Q: How does a binder cover a patch of hydrophobic and aromatic side chains while also satisfying the charges around it? That is the problem on this DUF3168 domain-containing protein from Lysinibacillus, and the starting point is a helical minibinder of 90 residues.

Target: MHAIDLVDTLKDFLQDKLKDMELQTKVPETFKAPTVYAGYLPPKPSRRERDEETDPEDYPFVIVRILGHVDKIHDKKTIAVRIIIGTYSKDEQNGWRENVNVWNHIELALKEMQVVGPFNLAGQIDFDLFEEQMRPSWHSSAVVEFEAPQLQWDRSVLKDEF

Starting binder: SRREEKREELRRLFAELEEEVGSRMLFFQLKLHQGFKYFLRRNRRYIHRKLDRFAENEVKNFKDEKIRERLKEFAKIYYEILLDKRGLSQ

Computed backbone of the complex, before any changes:
């Protein structure tokens, strides 16, 4: 199982878990669930080419990215994943709440399941709401660690002669 | 206030750069944010130099020199605000 499989599996998992959320978009009085992306958002088109009334994929969003692997001589291999959350609200005083609420849903989903496909949640979760927000855009990120399935080599195979 | 004036300039720069490089602007800001946290934890004594060096390196990921100059300006203001909030201004 590869780190790419984790990201794709996590994307589908979160998309399903968040599908019923109703969050603000750039189009007034229009609400949708966050769109979940693996790696990058689609390239943002120029302002002239955007249809702001029908461009829901810009906001709200969740991005899932690989940060790297941690292989230690005495520890299981872990895969660190960054989750980036973008929300939109012109409410300068309370706009942060929708962003944190997306994280609350993600955190609950991960903790209830403990696994995402064949990957086990490793327990370390670090959530961070950006100190300076580019309002009306609001952003946060989290780092979540997973244990990789199956060590690359079965120790019985490595020790035993065939 | 001076900080609020900087915030307004920061948002203007963000919007302008986002028009030019799209979603890469968000990832650039994320890098700046993570760099600040990293150096704040590791060594406050040299934080100004570390942040300057870090931002300079991150800007090199963009090929257009005019974009690089604008990203340097963004990073400078971004870190000035973060440092000011912690009483670490130069």
């Amino acid at each position: 199982m590869h780190a790419i499989d984790l990201v794709d599996t996590l994307k589908d998992f979160l998309q399903d878990k968040l599908k019923d959320m109703e969050l603000q978009t750039k189009v007034p009085e229009t609400f949708k669930a966050p769109t979940v992306y693996a790696g990058y958002l689609p390239p943002k088109p120029s302002r002239r080419e955007r249809d702001e009334e029908t461009d829901p994929e810009d906001y709200p969003f969740v991005i899932v990215r690989i940060l790297g692997h941690v292989d230690k001589i005495h520890d299981k291999k872990t895969i660190a994943v960054r989750i980036i959350i973008g929300t939109y609200s012109k409410d300068e005083q309370n706009g942060w709440r929708e962003n944190v609420n997306v994280w609350n849903h993600i955190e609950l989903a991960l903790k209830e399941m403990q696994v995402v496909g064949p990957f086990n949640l490793a327990g370390q979760i670090d959530f961070d709401l950006f100190e300076e927000q580019m309002r009306p855009s609001w952003h946060s990120s989290a780092v979540v660690e997973f244990e990789a399935p199956q060590l690359q080599w079965d120790r019985s195979v490595l020790k035993d002669e065939f | 206030s001076r900080r609020e004036e900087k915030r307004e300039e920061l948002r203007r720069l963000f919007a302008e750069l986002e028009e030019e490089v799209g979603s890469r602007m968000l990832f650039f800001q994320l890098k700046l944010h993570q760099g600040f946290k990293y150096f704040l934890r590791r060594n406050r004594r040299y934080i100004h130099r570390k942040l300057d060096r870090f931002a300079e390196n991150e800007v090199k990921n963009f090929k257009d020199e005019k974009i690089r100059e604008r990203l340097k300006e963004f990073a400078k203001i971004y870190y000035e605000i973060l440092l000011d909030k912690r009483g670490l201004s130069q």

A: It needs both nonpolar and polar partners. The target's strands present F61, I63, I84 and H139, while its loops place F130 and M134 beside the charged E131, E132 and R135. All structures and binding effects here are computed predictions, not laboratory measurements.

Q: Is binding tighter or looser after Q to Y at position 29?

A: Tighter, by prediction. In the binder's second helix, glutamine lies against target F130 and M134 and hydrogen-bonds to the backbone of E132. Tyrosine keeps all of that and also reaches target H139, so its broad ring probably fills this aromatic patch better. This mutant becomes the best design so far.

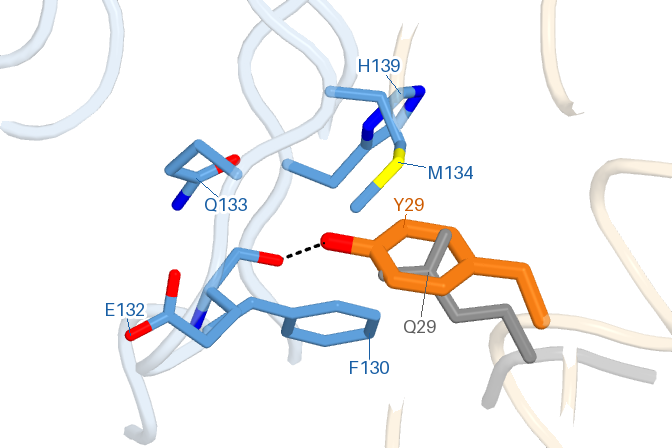
Q to Y at position 29, with the old side chain gray, the new one orange, and target F130, E132, M134 and H139 blue. Here and below, any dashes link polar atoms that lie close in one sampled model; some don't hold up in repeat predictions, and the text doesn't count them.

Q: Is the mutant with L to V at position 10 worth pursuing?

A: Not for binding, which is predicted to be about the same. Both side chains touch target M134 from the first helix, so the shorter one seems sufficient, although binder E4 loses a salt bridge to target R135. Leucine stays.

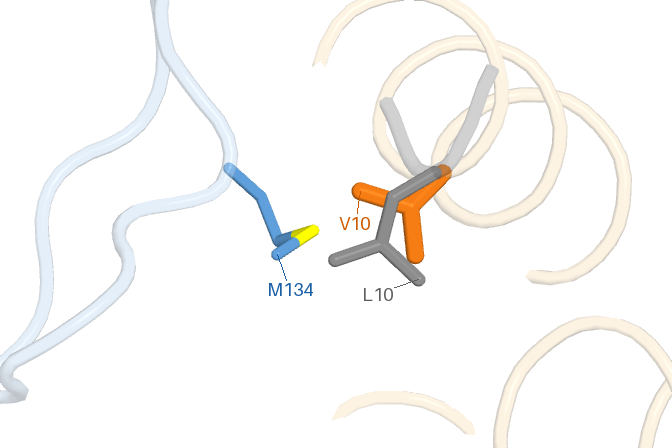
L to V at position 10, with target M134.

Q: Suppose R to Y at position 11 is introduced. What happens to binding?

A: Predicted binding stays put. This first-helix arginine rests against target M134 and R135, close to the latter's like charge. Tyrosine keeps both contacts and hydrogen-bonds to R135, but binder R7 now sits near that charge, perhaps offsetting the relief. The substitution is not kept.

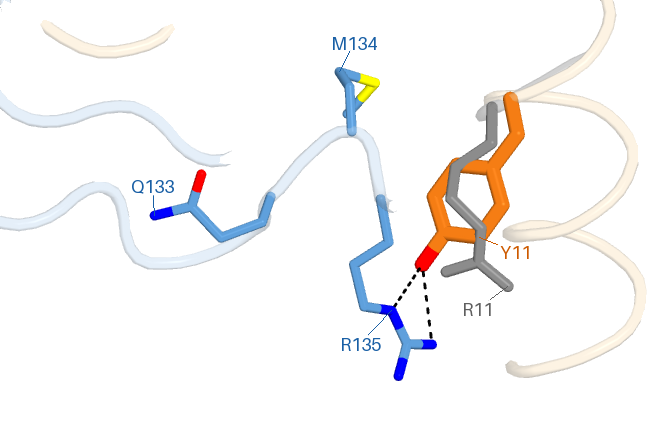
R to Y at position 11, with target Q133, M134 and R135.

Q: With I to V at position 81, would the binder lose its grip?

A: No, its modelled grip stays about the same. Valine in the fourth helix meets target E132 as isoleucine does, suggesting that the extra carbon matters little. Binder S23 gains a hydrogen bond to the backbone of target K44, without evident benefit. Isoleucine remains.

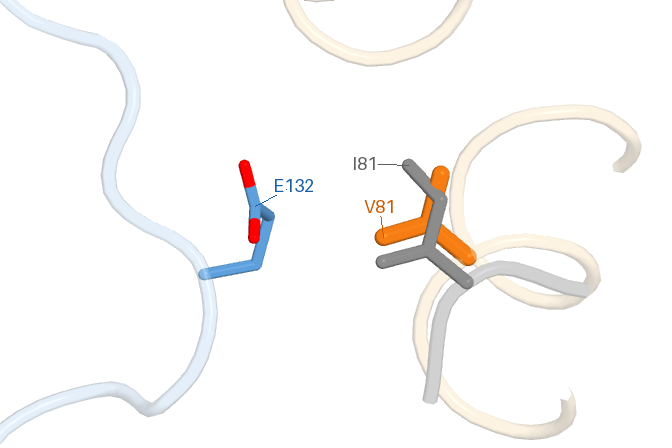
I to V at position 81, with target E132.

Q: Would you expect L to M at position 10 to help engage the target?

A: No, predicted engagement seems unaffected. Methionine touches target M134 just as leucine and valine do. The position appears to accept several hydrophobic shapes, and leucine is retained.

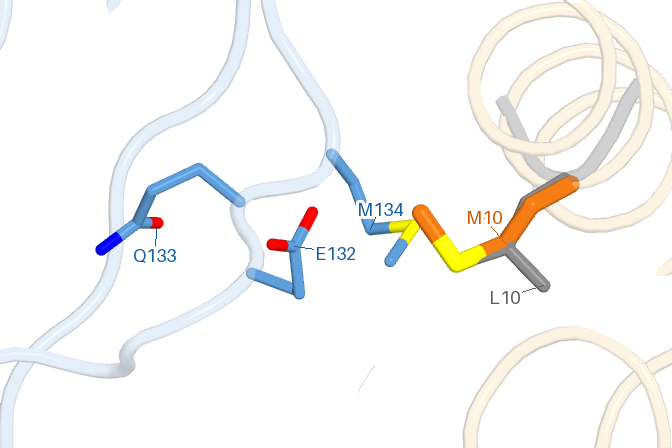
L to M at position 10, with target E132, Q133 and M134.

Q: How would you characterise G to D at position 22?

A: Neutral: computed binding is essentially unaltered. Glycine, in the loop between the first two helices, only grazes target K44, whereas aspartate hydrogen-bonds to its backbone. Binder F27 meanwhile loses contact with target I63, which may cancel the gain. Glycine stays.

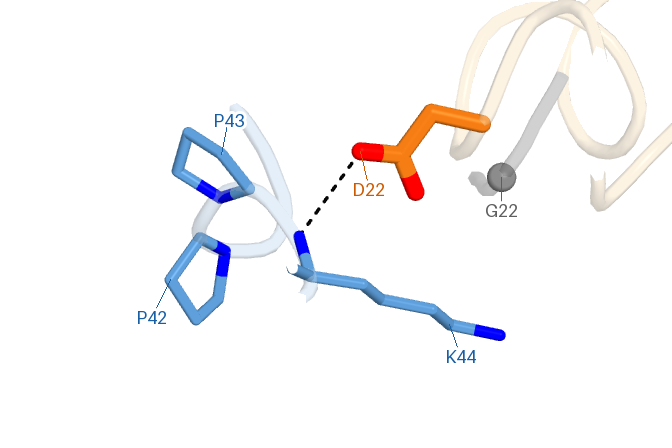
G to D at position 22, with target P42, P43 and K44.

Q: Tighter or looser after K to H at position 85?

A: Looser, in the prediction. Lysine reaches from the fourth helix to form salt bridges with target E131 and E132. Histidine, shorter and mostly uncharged, hardly reaches either, which likely explains the decline. Other contacts go too, including binder Y78 against target M134. Lysine is kept.

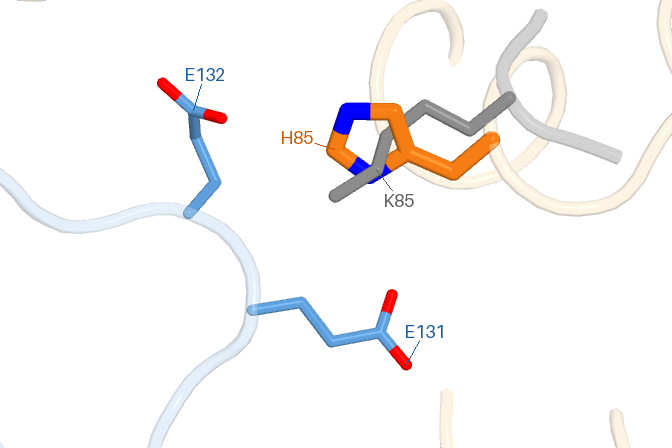
K to H at position 85, with target E131 and E132.

Q: Is a mutant combining E to A at position 4 and L to Y at position 26 worth pursuing?

A: Yes, it is predicted to bind better. Alanine in the first helix gives up a salt bridge to target R135. In the second helix, tyrosine keeps leucine's contacts with target F61 and H139 and extends to L41 and I63. Elsewhere, binder R11 gains a salt bridge to target E92, binder F14 meets target H139, and binder E18 hydrogen-bonds to target Y59, though some packing against target I84 and D128 is lost.

Wider coverage by the ring is a plausible cause, but neither substitution appears alone, so the credit cannot be assigned. Both join Y29 in the best design so far.

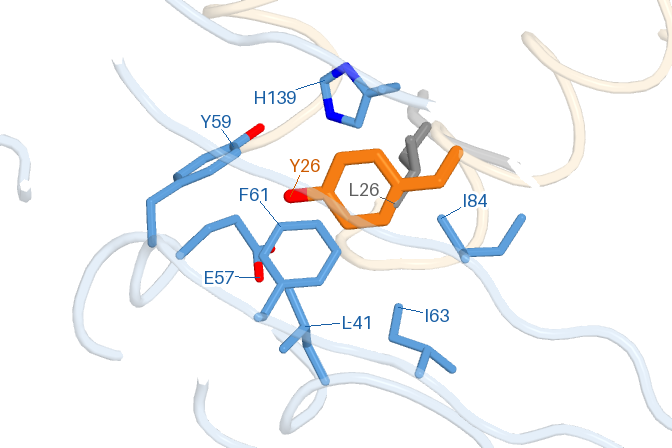
L to Y at position 26, with target L41, F61, I63 and H139.

Q: What happens if F to Y at position 14 and E to D at position 19 are introduced together?

A: Predicted binding decreases sharply. Both lie in the first helix. Tyrosine keeps phenylalanine's contact with target M134 but loses H139, and the shorter aspartate drops glutamate's salt bridge to target K44. Binder E18 also parts from target Y59. This mutant alone cannot separate the two effects, and neither substitution is kept.

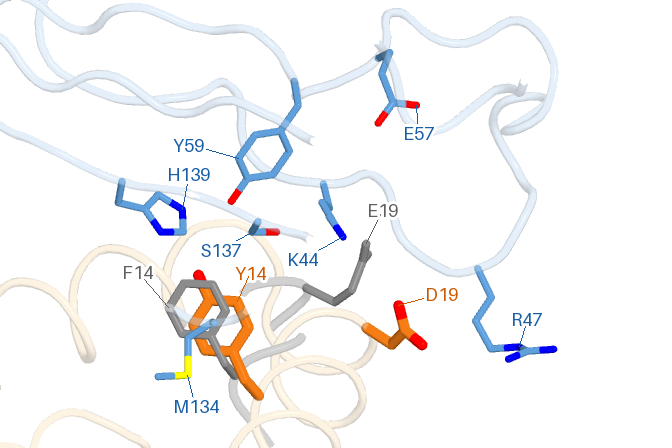
F to Y at position 14 and E to D at position 19, with target K44, Y59, M134 and H139.

Q: With only F to Y at position 14, would the binder lose its grip?

A: Yes, its modelled grip loosens greatly. The ring again loses target H139, binder E18 again leaves target Y59, and the binder shifts on the target. Tyrosine adds only a hydroxyl, so this spot probably lacks room or a polar partner for it. The substitution is damaging even without the change at position 19, and phenylalanine stays.

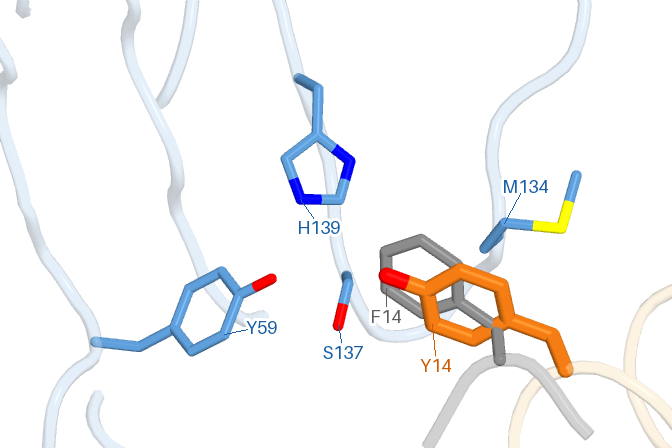
F to Y at position 14, with target Y59, M134, S137 and H139.

Q: Would you expect S to N at position 23 to help?

A: No, it is expected to hinder engagement severely. Serine, at the start of the second helix, sits against target L41. Asparagine adds contact with target K44 and a hydrogen bond to the backbone of P42, but the binder moves, and its R11, F14 and E18 lose contacts with target M134, H139 and Y59, respectively. The local gains seem to come at the expense of the first helix's fit. Serine remains.

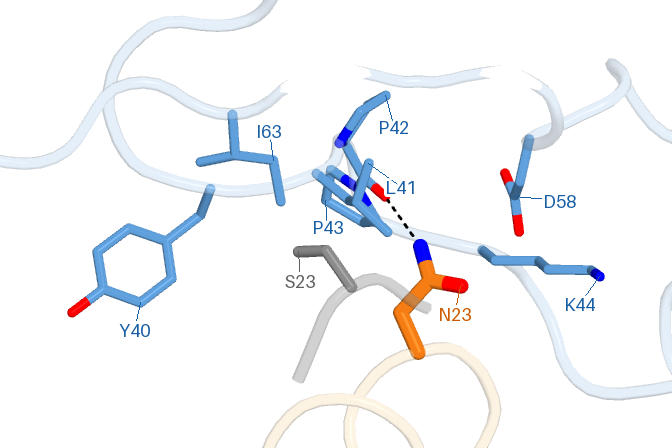
S to N at position 23, with target L41, P42 and K44.

Q: Characterise the effect of L to M at position 30.

A: Unfavourable: predicted binding suffers. From the second helix, leucine nestles among target R82, F130 and S141. Methionine exchanges S141 for I84. A branched, less flexible side chain may fit better here, although the contacts alone do not settle it. Leucine is retained.

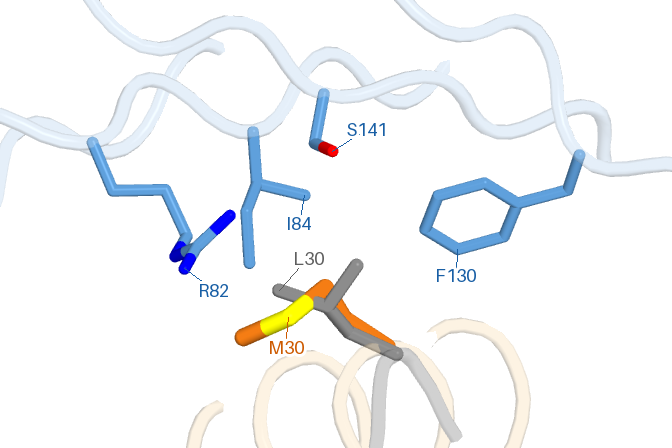
L to M at position 30, with target R82, I84, F130 and S141.

Q: Tighter or looser after R to K at position 12?

A: Tighter, as computed. Neither side chain makes a lasting contact with the target from this first-helix position, and both are positive, so the contacts offer no explanation. K12 is carried into the best design so far.

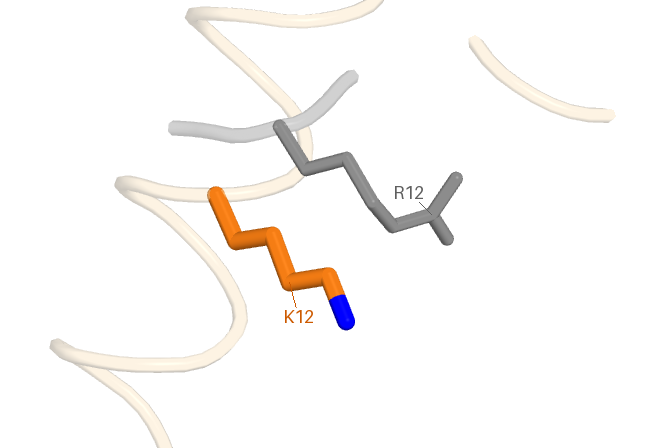
R to K at position 12, with no target residue near enough to be drawn.

Q: With K12 in place, is S to N at position 23 worth pursuing?

A: No, it is predicted to bind far worse. In this design serine hydrogen-bonds to target D55 through both side chain and backbone. Asparagine trades those bonds for target L41, K44 and the backbone of P42. Once more the binder is displaced and its F14 loses target H139, suggesting that the larger side chain does not fit the original arrangement. Serine stays.

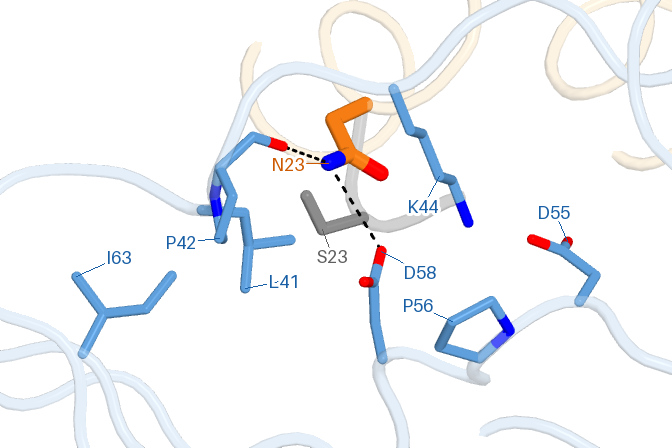
S to N at position 23, with target L41, P42, K44 and D55.

Q: And what happens when F to Y at position 14 is introduced alongside K12?

A: Predicted binding falls steeply. Tyrosine holds target M134 but loses H139, the binder repositions, and its E18 loses hydrogen bonds to target R50 and Y59. New contacts elsewhere, including a salt bridge from E18 to target K26, apparently do not compensate. Phenylalanine is kept.

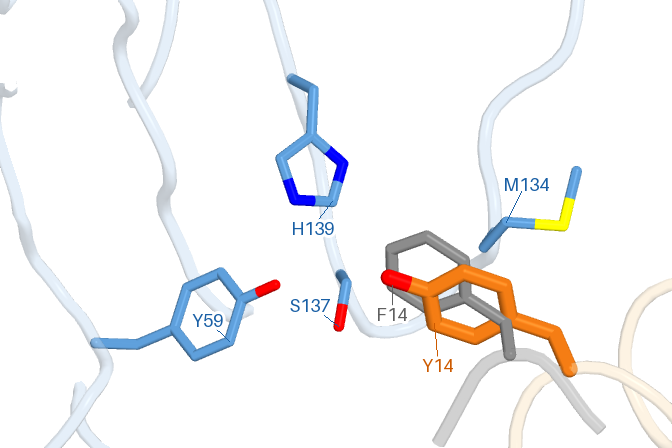
F to Y at position 14 in the K12 design, with target Y59, M134, S137 and H139.

Q: Which design comes out best overall?

A: The one carrying E to A at position 4, R to K at position 12, L to Y at position 26 and Q to Y at position 29. It is predicted to bind far better than the start, with a confidently modelled interface.

Final binder: SRRAEKREELRKLFAELEEEVGSRMYFFYLKLHQGFKYFLRRNRRYIHRKLDRFAENEVKNFKDEKIRERLKEFAKIYYEILLDKRGLSQ

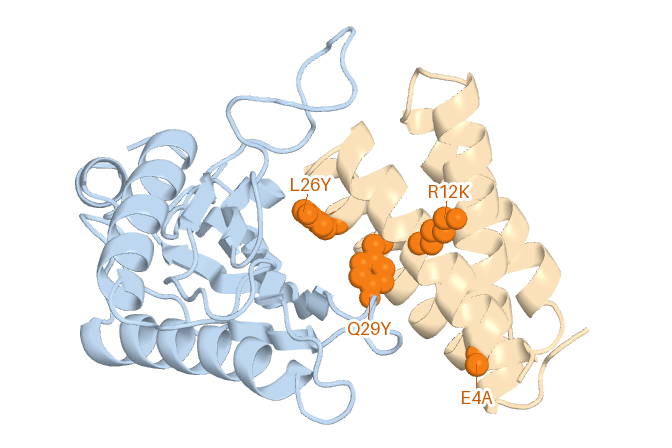
The final complex, with the target pale blue, the binder pale orange and the side chains that differ from the start as orange spheres.

Q: So what does this target want from a binder?

A: The predictions favour an aromatic centre. Binder Y29 spans target F130, M134 and H139, while binder Y26 and F27 cover the hydrophobic strands around target I63, though the benefit of Y26 is seen only together with A4. They also favour phenylalanine at binder position 14, a small serine at 23 and leucine at 30.

Around that centre, they favour long, positive side chains facing the target's acids. Binder K85 pairs with target E131 and E132, and binder R7, K37 and R86 form similar salt bridges whose individual worth is untested. Lysine is preferred to arginine at 12 for no visible reason, while positions 10, 11, 22 and 81 tolerate the substitutions tried.

The predictions argue against histidine at 85, methionine at 30 and, most strongly, tyrosine at 14 or asparagine at 23, where a small addition can unseat the binder.